# Mutating an antibody Fv against a bacterial DUF3081 domain-containing protein

Target sequence: MKNELDPAKILHAYEVVMEHGTPTEHGKIYEGIEAFADYDGYNVYMRGNGVELKVGFHNTYHLEYDQEHLRDSFLKKVAMLSK

Starting Fv: VH: EVQLVQSGAEVKKPGSSVKVSCKASGGTFSNFIISWVRQAPGQGLEWMGVIYIRYGDTNYAQKFQGRVTITADESTSTAYMELSSLRSEDTAVYYCARKKRGRSGYDYWGQGTLVTVSS VL: NFMLTQPHSVSESPGKTVTISCTRSSGYIDSKLLQWYQQRPGSAPTTVIYEANKRPSGVPDRFSGSIDSSSNSASLTISGLKTEDEADYYCQSFDVILFSSVFGGGTKLTVL

Modelled complex:
Amino acid sequence: MKNELDPAKILHAYEVVMEHGTPTEHGKIYEGIEAFADYDGYNVYMRGNGVELKVGFHNTYHLEYDQEHLRDSFLKKVAMLSK
Amino acid sequence: EVQLVQSGAEVKKPGSSVKVSCKASGGTFSNFIISWVRQAPGQGLEWMGVIYIRYGDTNYAQKFQGRVTITADESTSTAYMELSSLRSEDTAVYYCARKKRGRSGYDYWGQGTLVTVSS
Amino acid sequence: NFMLTQPHSVSESPGKTVTISCTRSSGYIDSKLLQWYQQRPGSAPTTVIYEANKRPSGVPDRFSGSIDSSSNSASLTISGLKTEDEADYYCQSFDVILFSSVFGGGTKLTVL
């Protein structure tokens, strides 16, 4: 888990979604990942297919997921976008 | 209704520090997100940093990292900004401004505090 | 990480319409994180537009905002200009990478 993502790479993937994505109610979606920030900018969210990744101050993150295999697929996609 | 009242104007020498206060009335202070924004004479608005009162989290603009400290005292509903190692280019009006959790804009501003740094 | 660029000054006659631009240098403008402030001399700023195109209570509907994605810019439009609209105007956004607010350089509006 820790070796697949770090917060800096997550935020880079966020920028990729915001650059290439199409609008949603909350932000943009690209390659099946919706990305958006809180209205106050405190947290950044990336979500899709039963997974939600939240990145906060001091490069902390929280990951919620319906099933472990969905989490793993999601994290691989985020890592690919962060390149 | 929220009101932000700042401390009075200050005259400082280069190399010293200044601490500006921002006392809030109205609303629930723990839900405030307080930013400090300065404006040099004839210049634009420059964001310095923020404190998220509920969590005590702070973040500073890279330009001020190491020189600015933003704190809050919930018992007095007061936020503080301290700027150290003052230089003449730090002469500015310093504002505190509030965001409400879940909102994107600053809806209440203090009246501003003029800090003059002169030799 | 990014800058917001505004024209230094604009001017127009009472009753006419003016548009003030705000261009983001890199990345994309996020409409929900884009605000406009009015600042009169000697006073603190006040919000005239939030979330790119929304007006706070008490702001006249002659103030409007928009986004042009192709130029990566936001616009503040003031129609039916009044002399009391003479002020400095700032756009502001948030850098989600640096967790920091970014202000545009400001635009002095003169109503002739």

The site centres on the target's loop from D38 to N43. Around it lie strand residues such as A37, V44 and F57, and helical residues including L11, Y14, E15, M18 and E19.

Binder residues carry H: (heavy chain) or L: (light chain), and unprefixed residues belong to the target. Numbering is sequential along each chain. Every structure and outcome here is a computed prediction, untested by experiment. Each variant is built on the current lead, the best design so far, and compared with it.

## 1. L:F99→K

Q: Tighter or looser binding after L:F99→K?

A: Far tighter, in the prediction. The starting Fv cannot be placed reliably on the target. With lysine at this CDR-L3 position it can, and the new side chain hydrogen-bonds to the Y42 backbone while lying against F57. Lysine probably suits the spot because it offers both a hydrocarbon stem and a hydrogen-bond donor. This becomes the current lead.

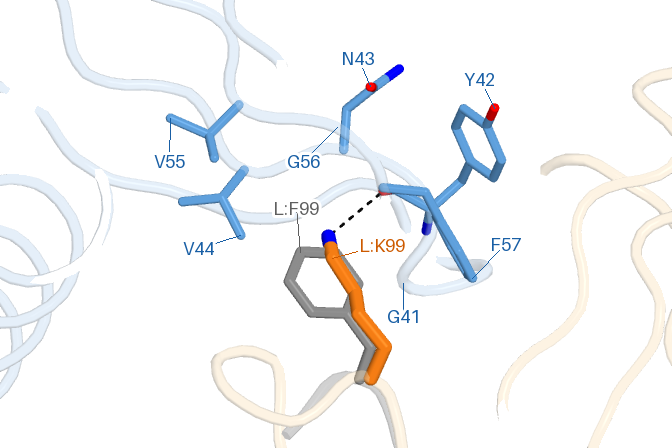
L:F99→K near Y42 and F57, with the old side chain gray, the new one orange and target residues blue. Throughout, dashed lines are the polar contacts of just the one model drawn; only those that persist from model to model count as bonds in the text.

## 2. H:Y52→E

Q: What does H:Y52→E do to affinity for the target?

A: It lowers predicted affinity. The CDR-H2 tyrosine hydrogen-bonds to the D40 backbone and rests against Y42 and F57, whereas glutamate only grazes F57. H:Y55 and H:D57 also lose Y42, and new contacts elsewhere apparently fail to compensate. The tyrosine stays.

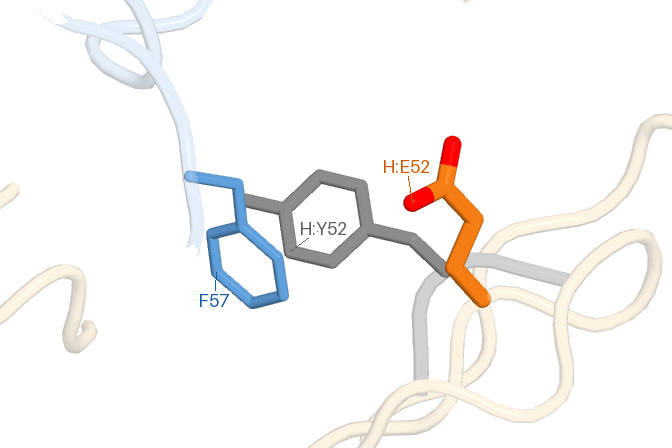
H:Y52→E beside F57, with the old binder overlaid on the new pose.

## 3. H:Y55→F + H:K99→R

Q: Should H:Y55→F + H:K99→R be avoided?

A: Yes, modelled binding drops, so neither is kept. In CDR-H2, phenylalanine meets Y42 as tyrosine did. In CDR-H3, arginine retains lysine's hydrogen bond to the D40 backbone but loses its packing there. Contacts also shift elsewhere, and neither mutation can be blamed alone.

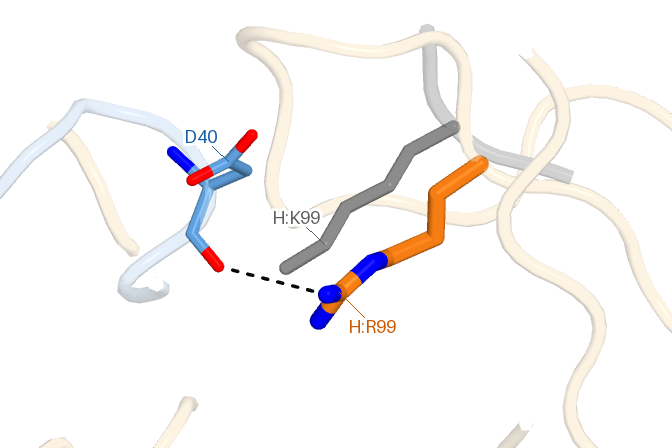
H:K99→R beside D40.

## 4. L:F94→L

Q: What does L:F94→L do to the strength of the complex?

A: Nothing notable is predicted. The CDR-L3 phenylalanine sits against G41, while the smaller leucine merely brushes Y39, D40 and G41. A few other contacts change, but the ring itself seems dispensable. The current lead stands.

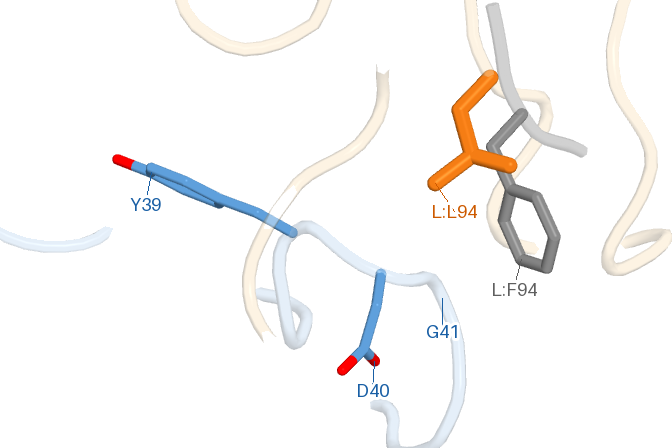
L:F94→L near Y39, D40 and G41.

## 5. H:R103→Q + L:Y28→K

Q: Would H:R103→Q + L:Y28→K be a gain or a loss for binding?

A: A predicted gain, and both carry forward. In CDR-H3, glutamine hardly reaches Y39 and D40, just like arginine. In CDR-L1, tyrosine's contact with E19 gives way to lysine's with M18. A positive charge may suit this helix, with its E15 and E19, but no salt bridge appears and the credit belongs to the pair.

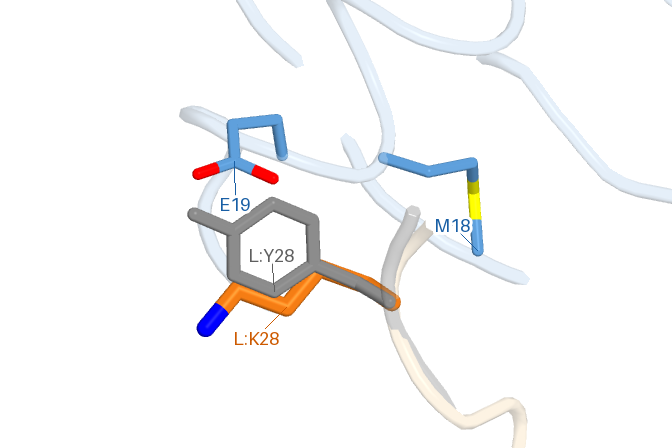
L:Y28→K near M18 and E19.

## 6. H:S104→F

Q: Is binding tighter or looser with H:S104→F?

A: Much looser, as modelled. The small CDR-H3 serine fits against Y39, while phenylalanine meets G41 in a shifted pose, probably because its bulk needs room. H:R101 gains a salt bridge with D40, but L:K32 loses H26 and Y39, and H:K99 loses its packing against D40. The serine stays.

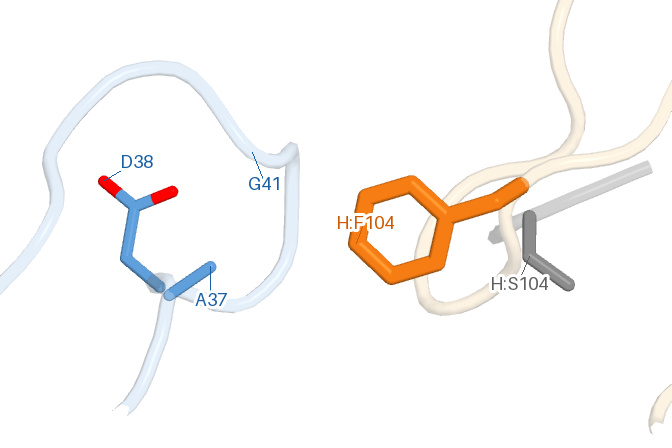
H:S104→F near A37, D38 and G41, with the old binder overlaid on the new pose.

## 7. H:K99→H + L:K99→F

Q: How does affinity respond to H:K99→H + L:K99→F?

A: Computed affinity falls sharply, and the variant is set aside. The CDR-H3 lysine hydrogen-bonds to the backbone of D40, and the CDR-L3 lysine to that of G41 and Y42. Without them, no reliable binding arrangement emerges. Restoring the starting phenylalanine could explain this, leaving histidine's own effect unknown.

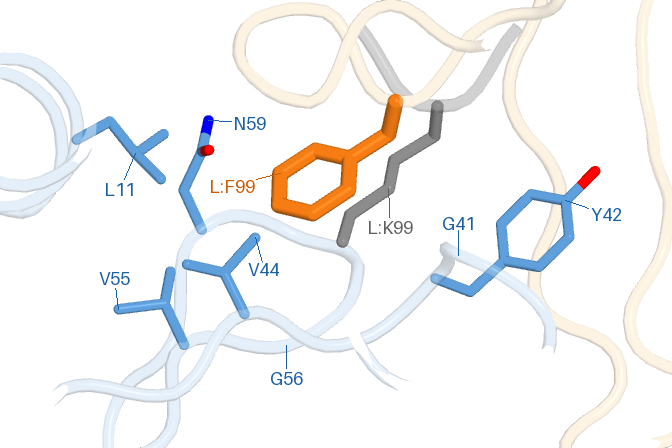
L:K99→F near G41, Y42 and V44.

## 8. H:Y55→N + H:T58→L

Q: Is H:Y55→N + H:T58→L one to avoid?

A: Not necessarily, since the prediction is neutral. In CDR-H2, asparagine replaces tyrosine's packing against Y42 with a hydrogen bond, perhaps an even trade. Leucine, like threonine, only skims the target's F57 and H58. The current lead is unchanged.

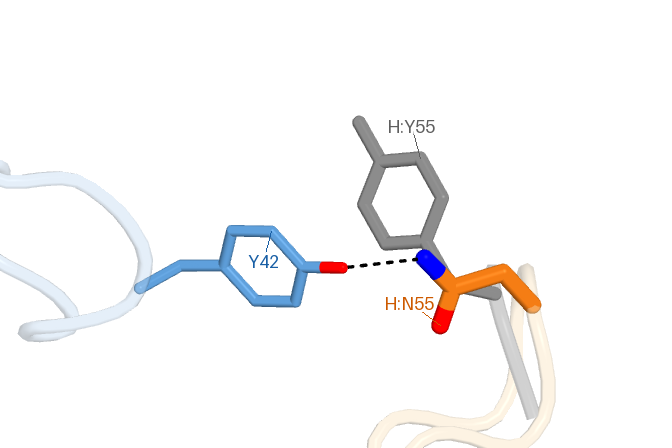
H:Y55→N beside Y42.

## 9. H:Y52→D

Q: What does H:Y52→D do to the strength of the complex?

A: It greatly weakens the modelled complex and is not kept. Tyrosine links CDR-H2 to D40, Y42 and F57, but with aspartate the Fv finds no dependable placement. A short acid probably cannot span these residues, and it may be repelled by D40.

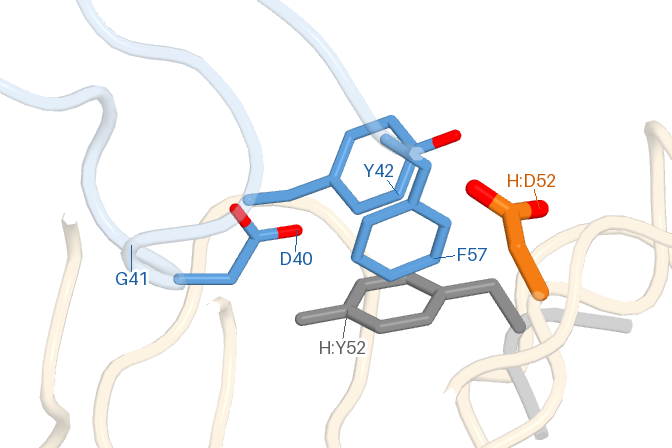
H:Y52→D near D40, G41, Y42 and F57.

## 10. H:D57→G

Q: Would binding gain or lose from H:D57→G?

A: A large loss is predicted. This CDR-H2 aspartate hydrogen-bonds to Y42 and nestles against both Y42 and F57. Glycine, lacking a side chain, leaves only faint contact with the target's F57 and H58. Light-chain contacts with H26, Y39 and V44 also go while the heavy chain gains others, suggesting that aspartate helps orient the whole Fv. It stays.

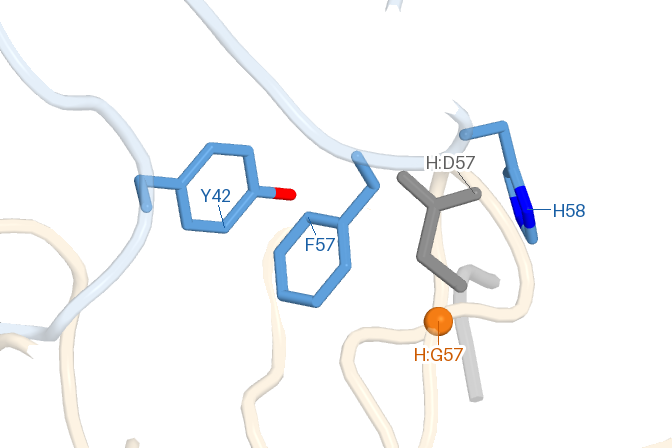
H:D57→G near the target's Y42, F57 and H58.

## 11. L:K99→L

Q: Tighter or looser binding after L:K99→L?

A: Far looser, by prediction. Lysine bonds to the G41 and Y42 backbone and touches F57, whereas the leucine variant has no trustworthy pose. Like phenylalanine, leucine offers hydrocarbon without a side-chain donor, which points to the amino group as the important feature. The current lead keeps lysine.

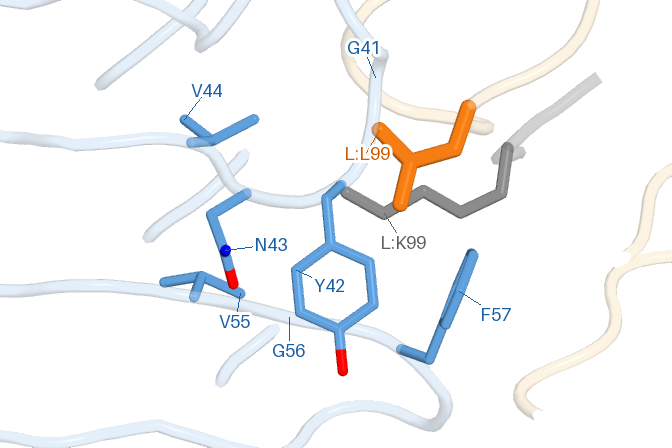
L:K99→L near G41, Y42 and F57.

## 12. H:R101→Q + H:Q103→R + L:L33→F

Q: What does H:R101→Q + H:Q103→R + L:L33→F do to affinity?

A: It raises expected affinity, and all three enter the current lead. Both CDR-H3 positions remain at the fringe of the target loop, near D40. In CDR-L1, leucine reaches only Y39, while phenylalanine covers A37, D38 and Y39. The broader contact is a plausible cause, though this variant alone cannot separate the three.

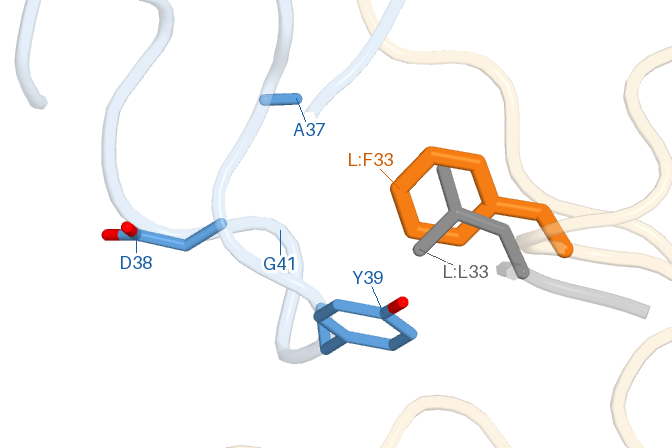
L:L33→F near A37, D38 and Y39.

## 13. L:F33→H

Q: Should L:F33→H be avoided?

A: Not necessarily, as computed binding is about the same. Histidine keeps a flat ring against Y39 and exchanges the packing at A37 and D38 for hydrogen bonds to the D38 and Y39 backbone. These appear to balance, and the current lead retains phenylalanine.

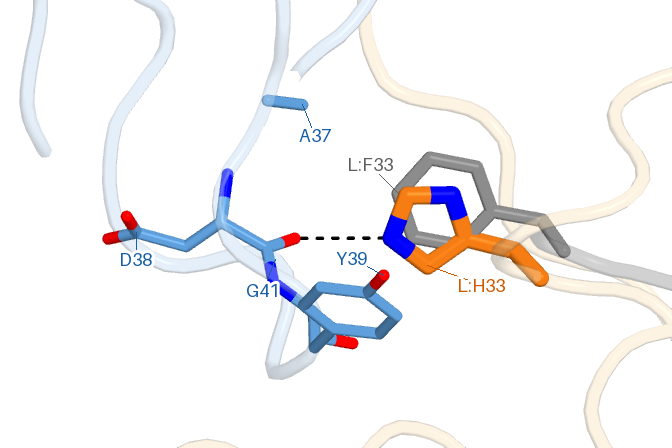
L:F33→H near A37, D38 and Y39.

## 14. L:F33→L

Q: How does L:F33→L affect the strength of the complex?

A: It weakens the predicted complex, so phenylalanine stays. Leucine holds on to Y39 but gives up A37 and D38. This reversal isolates one mutation from variant 12 and, together with the histidine result, suggests that a flat ring fits here better than a branched chain.

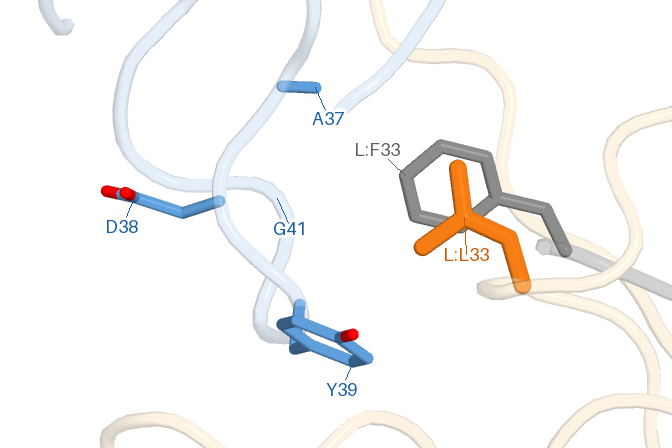
L:F33→L near A37, D38 and Y39.

## 15. H:Y52→L

Q: Would H:Y52→L be a gain or a loss for binding?

A: A loss, as modelled. Leucine preserves contact with Y42 and F57 but loses D40, including the backbone hydrogen bond. H:Y55 and H:D57 also let go of Y42, although H:I33 and H:V50 now reach it. Hydrophobic contact alone seems insufficient, and tyrosine remains.

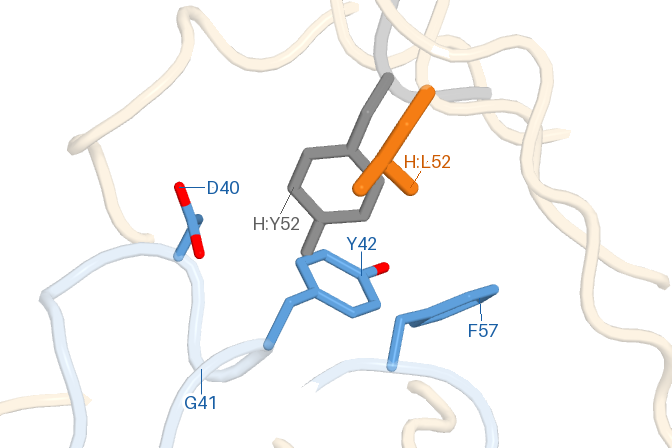
H:Y52→L near D40, Y42 and F57.

## 16. H:Y55→L + H:D57→P + H:S104→N

Q: Is binding tighter or looser with H:Y55→L + H:D57→P + H:S104→N?

A: Much looser in the model, so none carries forward. Leucine still meets Y42, and proline still meets Y42 and F57, but aspartate's hydrogen bond is gone. Asparagine engages Y39 more closely than serine and bonds to its backbone, while H:K99 trades its D40 backbone bond for one to Y39 and a salt bridge with D40. The missing aspartate echoes variant 10, though any of the three could contribute.

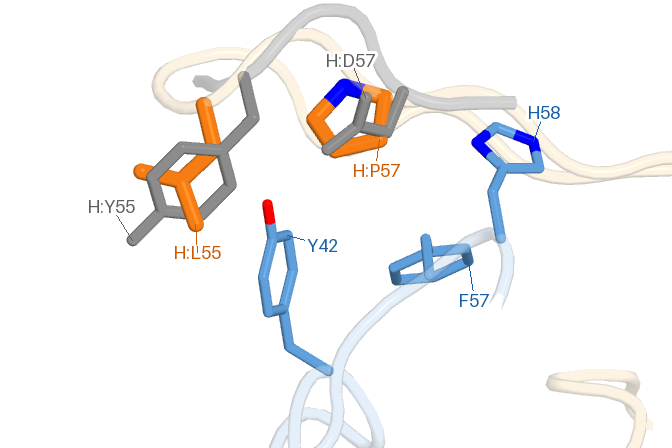
H:D57→P + H:Y55→L near the target's Y42, F57 and H58.

## 17. L:I97→Y

Q: What does L:I97→Y do to affinity for the target?

A: It lowers computed affinity. The CDR-L3 isoleucine lies against L11 and E15 on the helix. Tyrosine keeps L11 but swaps E15 for A8, perhaps because the longer ring fits less well in the same space. Isoleucine stays.

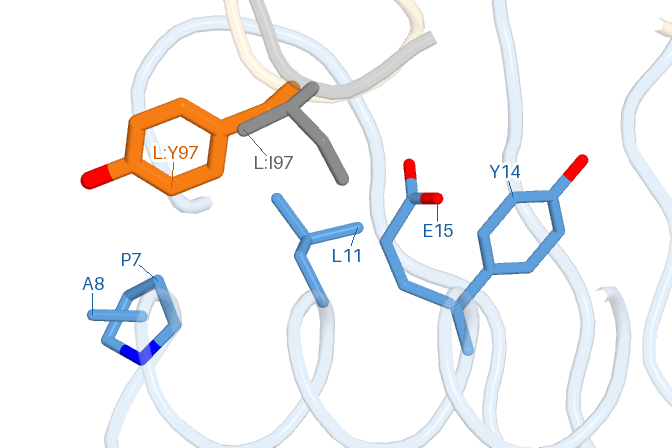
L:I97→Y near A8, L11 and E15.

## The best design and what the target wants

Variant 12 is the overall best, with far stronger predicted binding than the start and a moderately confident interface. Its net mutations are H:R101→Q + L:Y28→K + L:L33→F + L:F99→K.

Final Fv: VH: EVQLVQSGAEVKKPGSSVKVSCKASGGTFSNFIISWVRQAPGQGLEWMGVIYIRYGDTNYAQKFQGRVTITADESTSTAYMELSSLRSEDTAVYYCARKKQGRSGYDYWGQGTLVTVSS VL: NFMLTQPHSVSESPGKTVTISCTRSSGKIDSKFLQWYQQRPGSAPTTVIYEANKRPSGVPDRFSGSIDSSSNSASLTISGLKTEDEADYYCQSFDVILKSSVFGGGTKLTVL

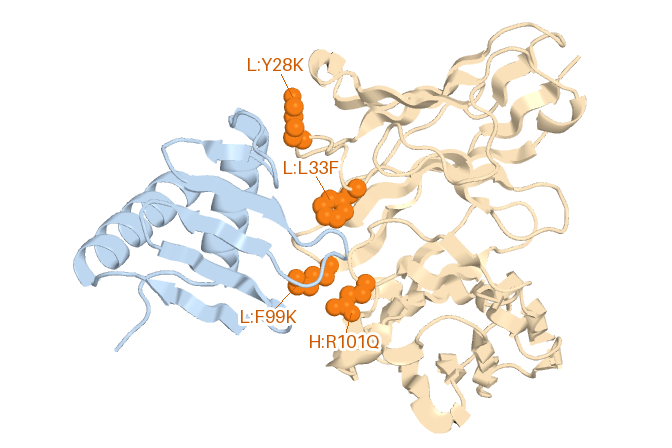
The whole final complex, with the target pale blue, the binder pale orange and side chains that differ from the start as orange spheres.

The predictions favor a binder that hydrogen-bonds to the loop backbone from D40 to Y42 while covering Y39, Y42 and F57. Three residues stand out: L:K99 for its long reach and donor tip, H:Y52 for its ring and hydroxyl, and H:D57 for its hydrogen bond to Y42. They are supported by a flat ring at L:33, either phenylalanine or histidine, a small residue at H:104 and isoleucine at L:97 against the helix. H:K99 is best retained, though its replacements occur only alongside other mutations.

There appears to be latitude at L:94, H:55 and H:58. The predictions argue against purely hydrophobic side chains at L:99, acids or leucine at H:52, glycine at H:57, leucine at L:33, and bulky rings at H:104 or L:97.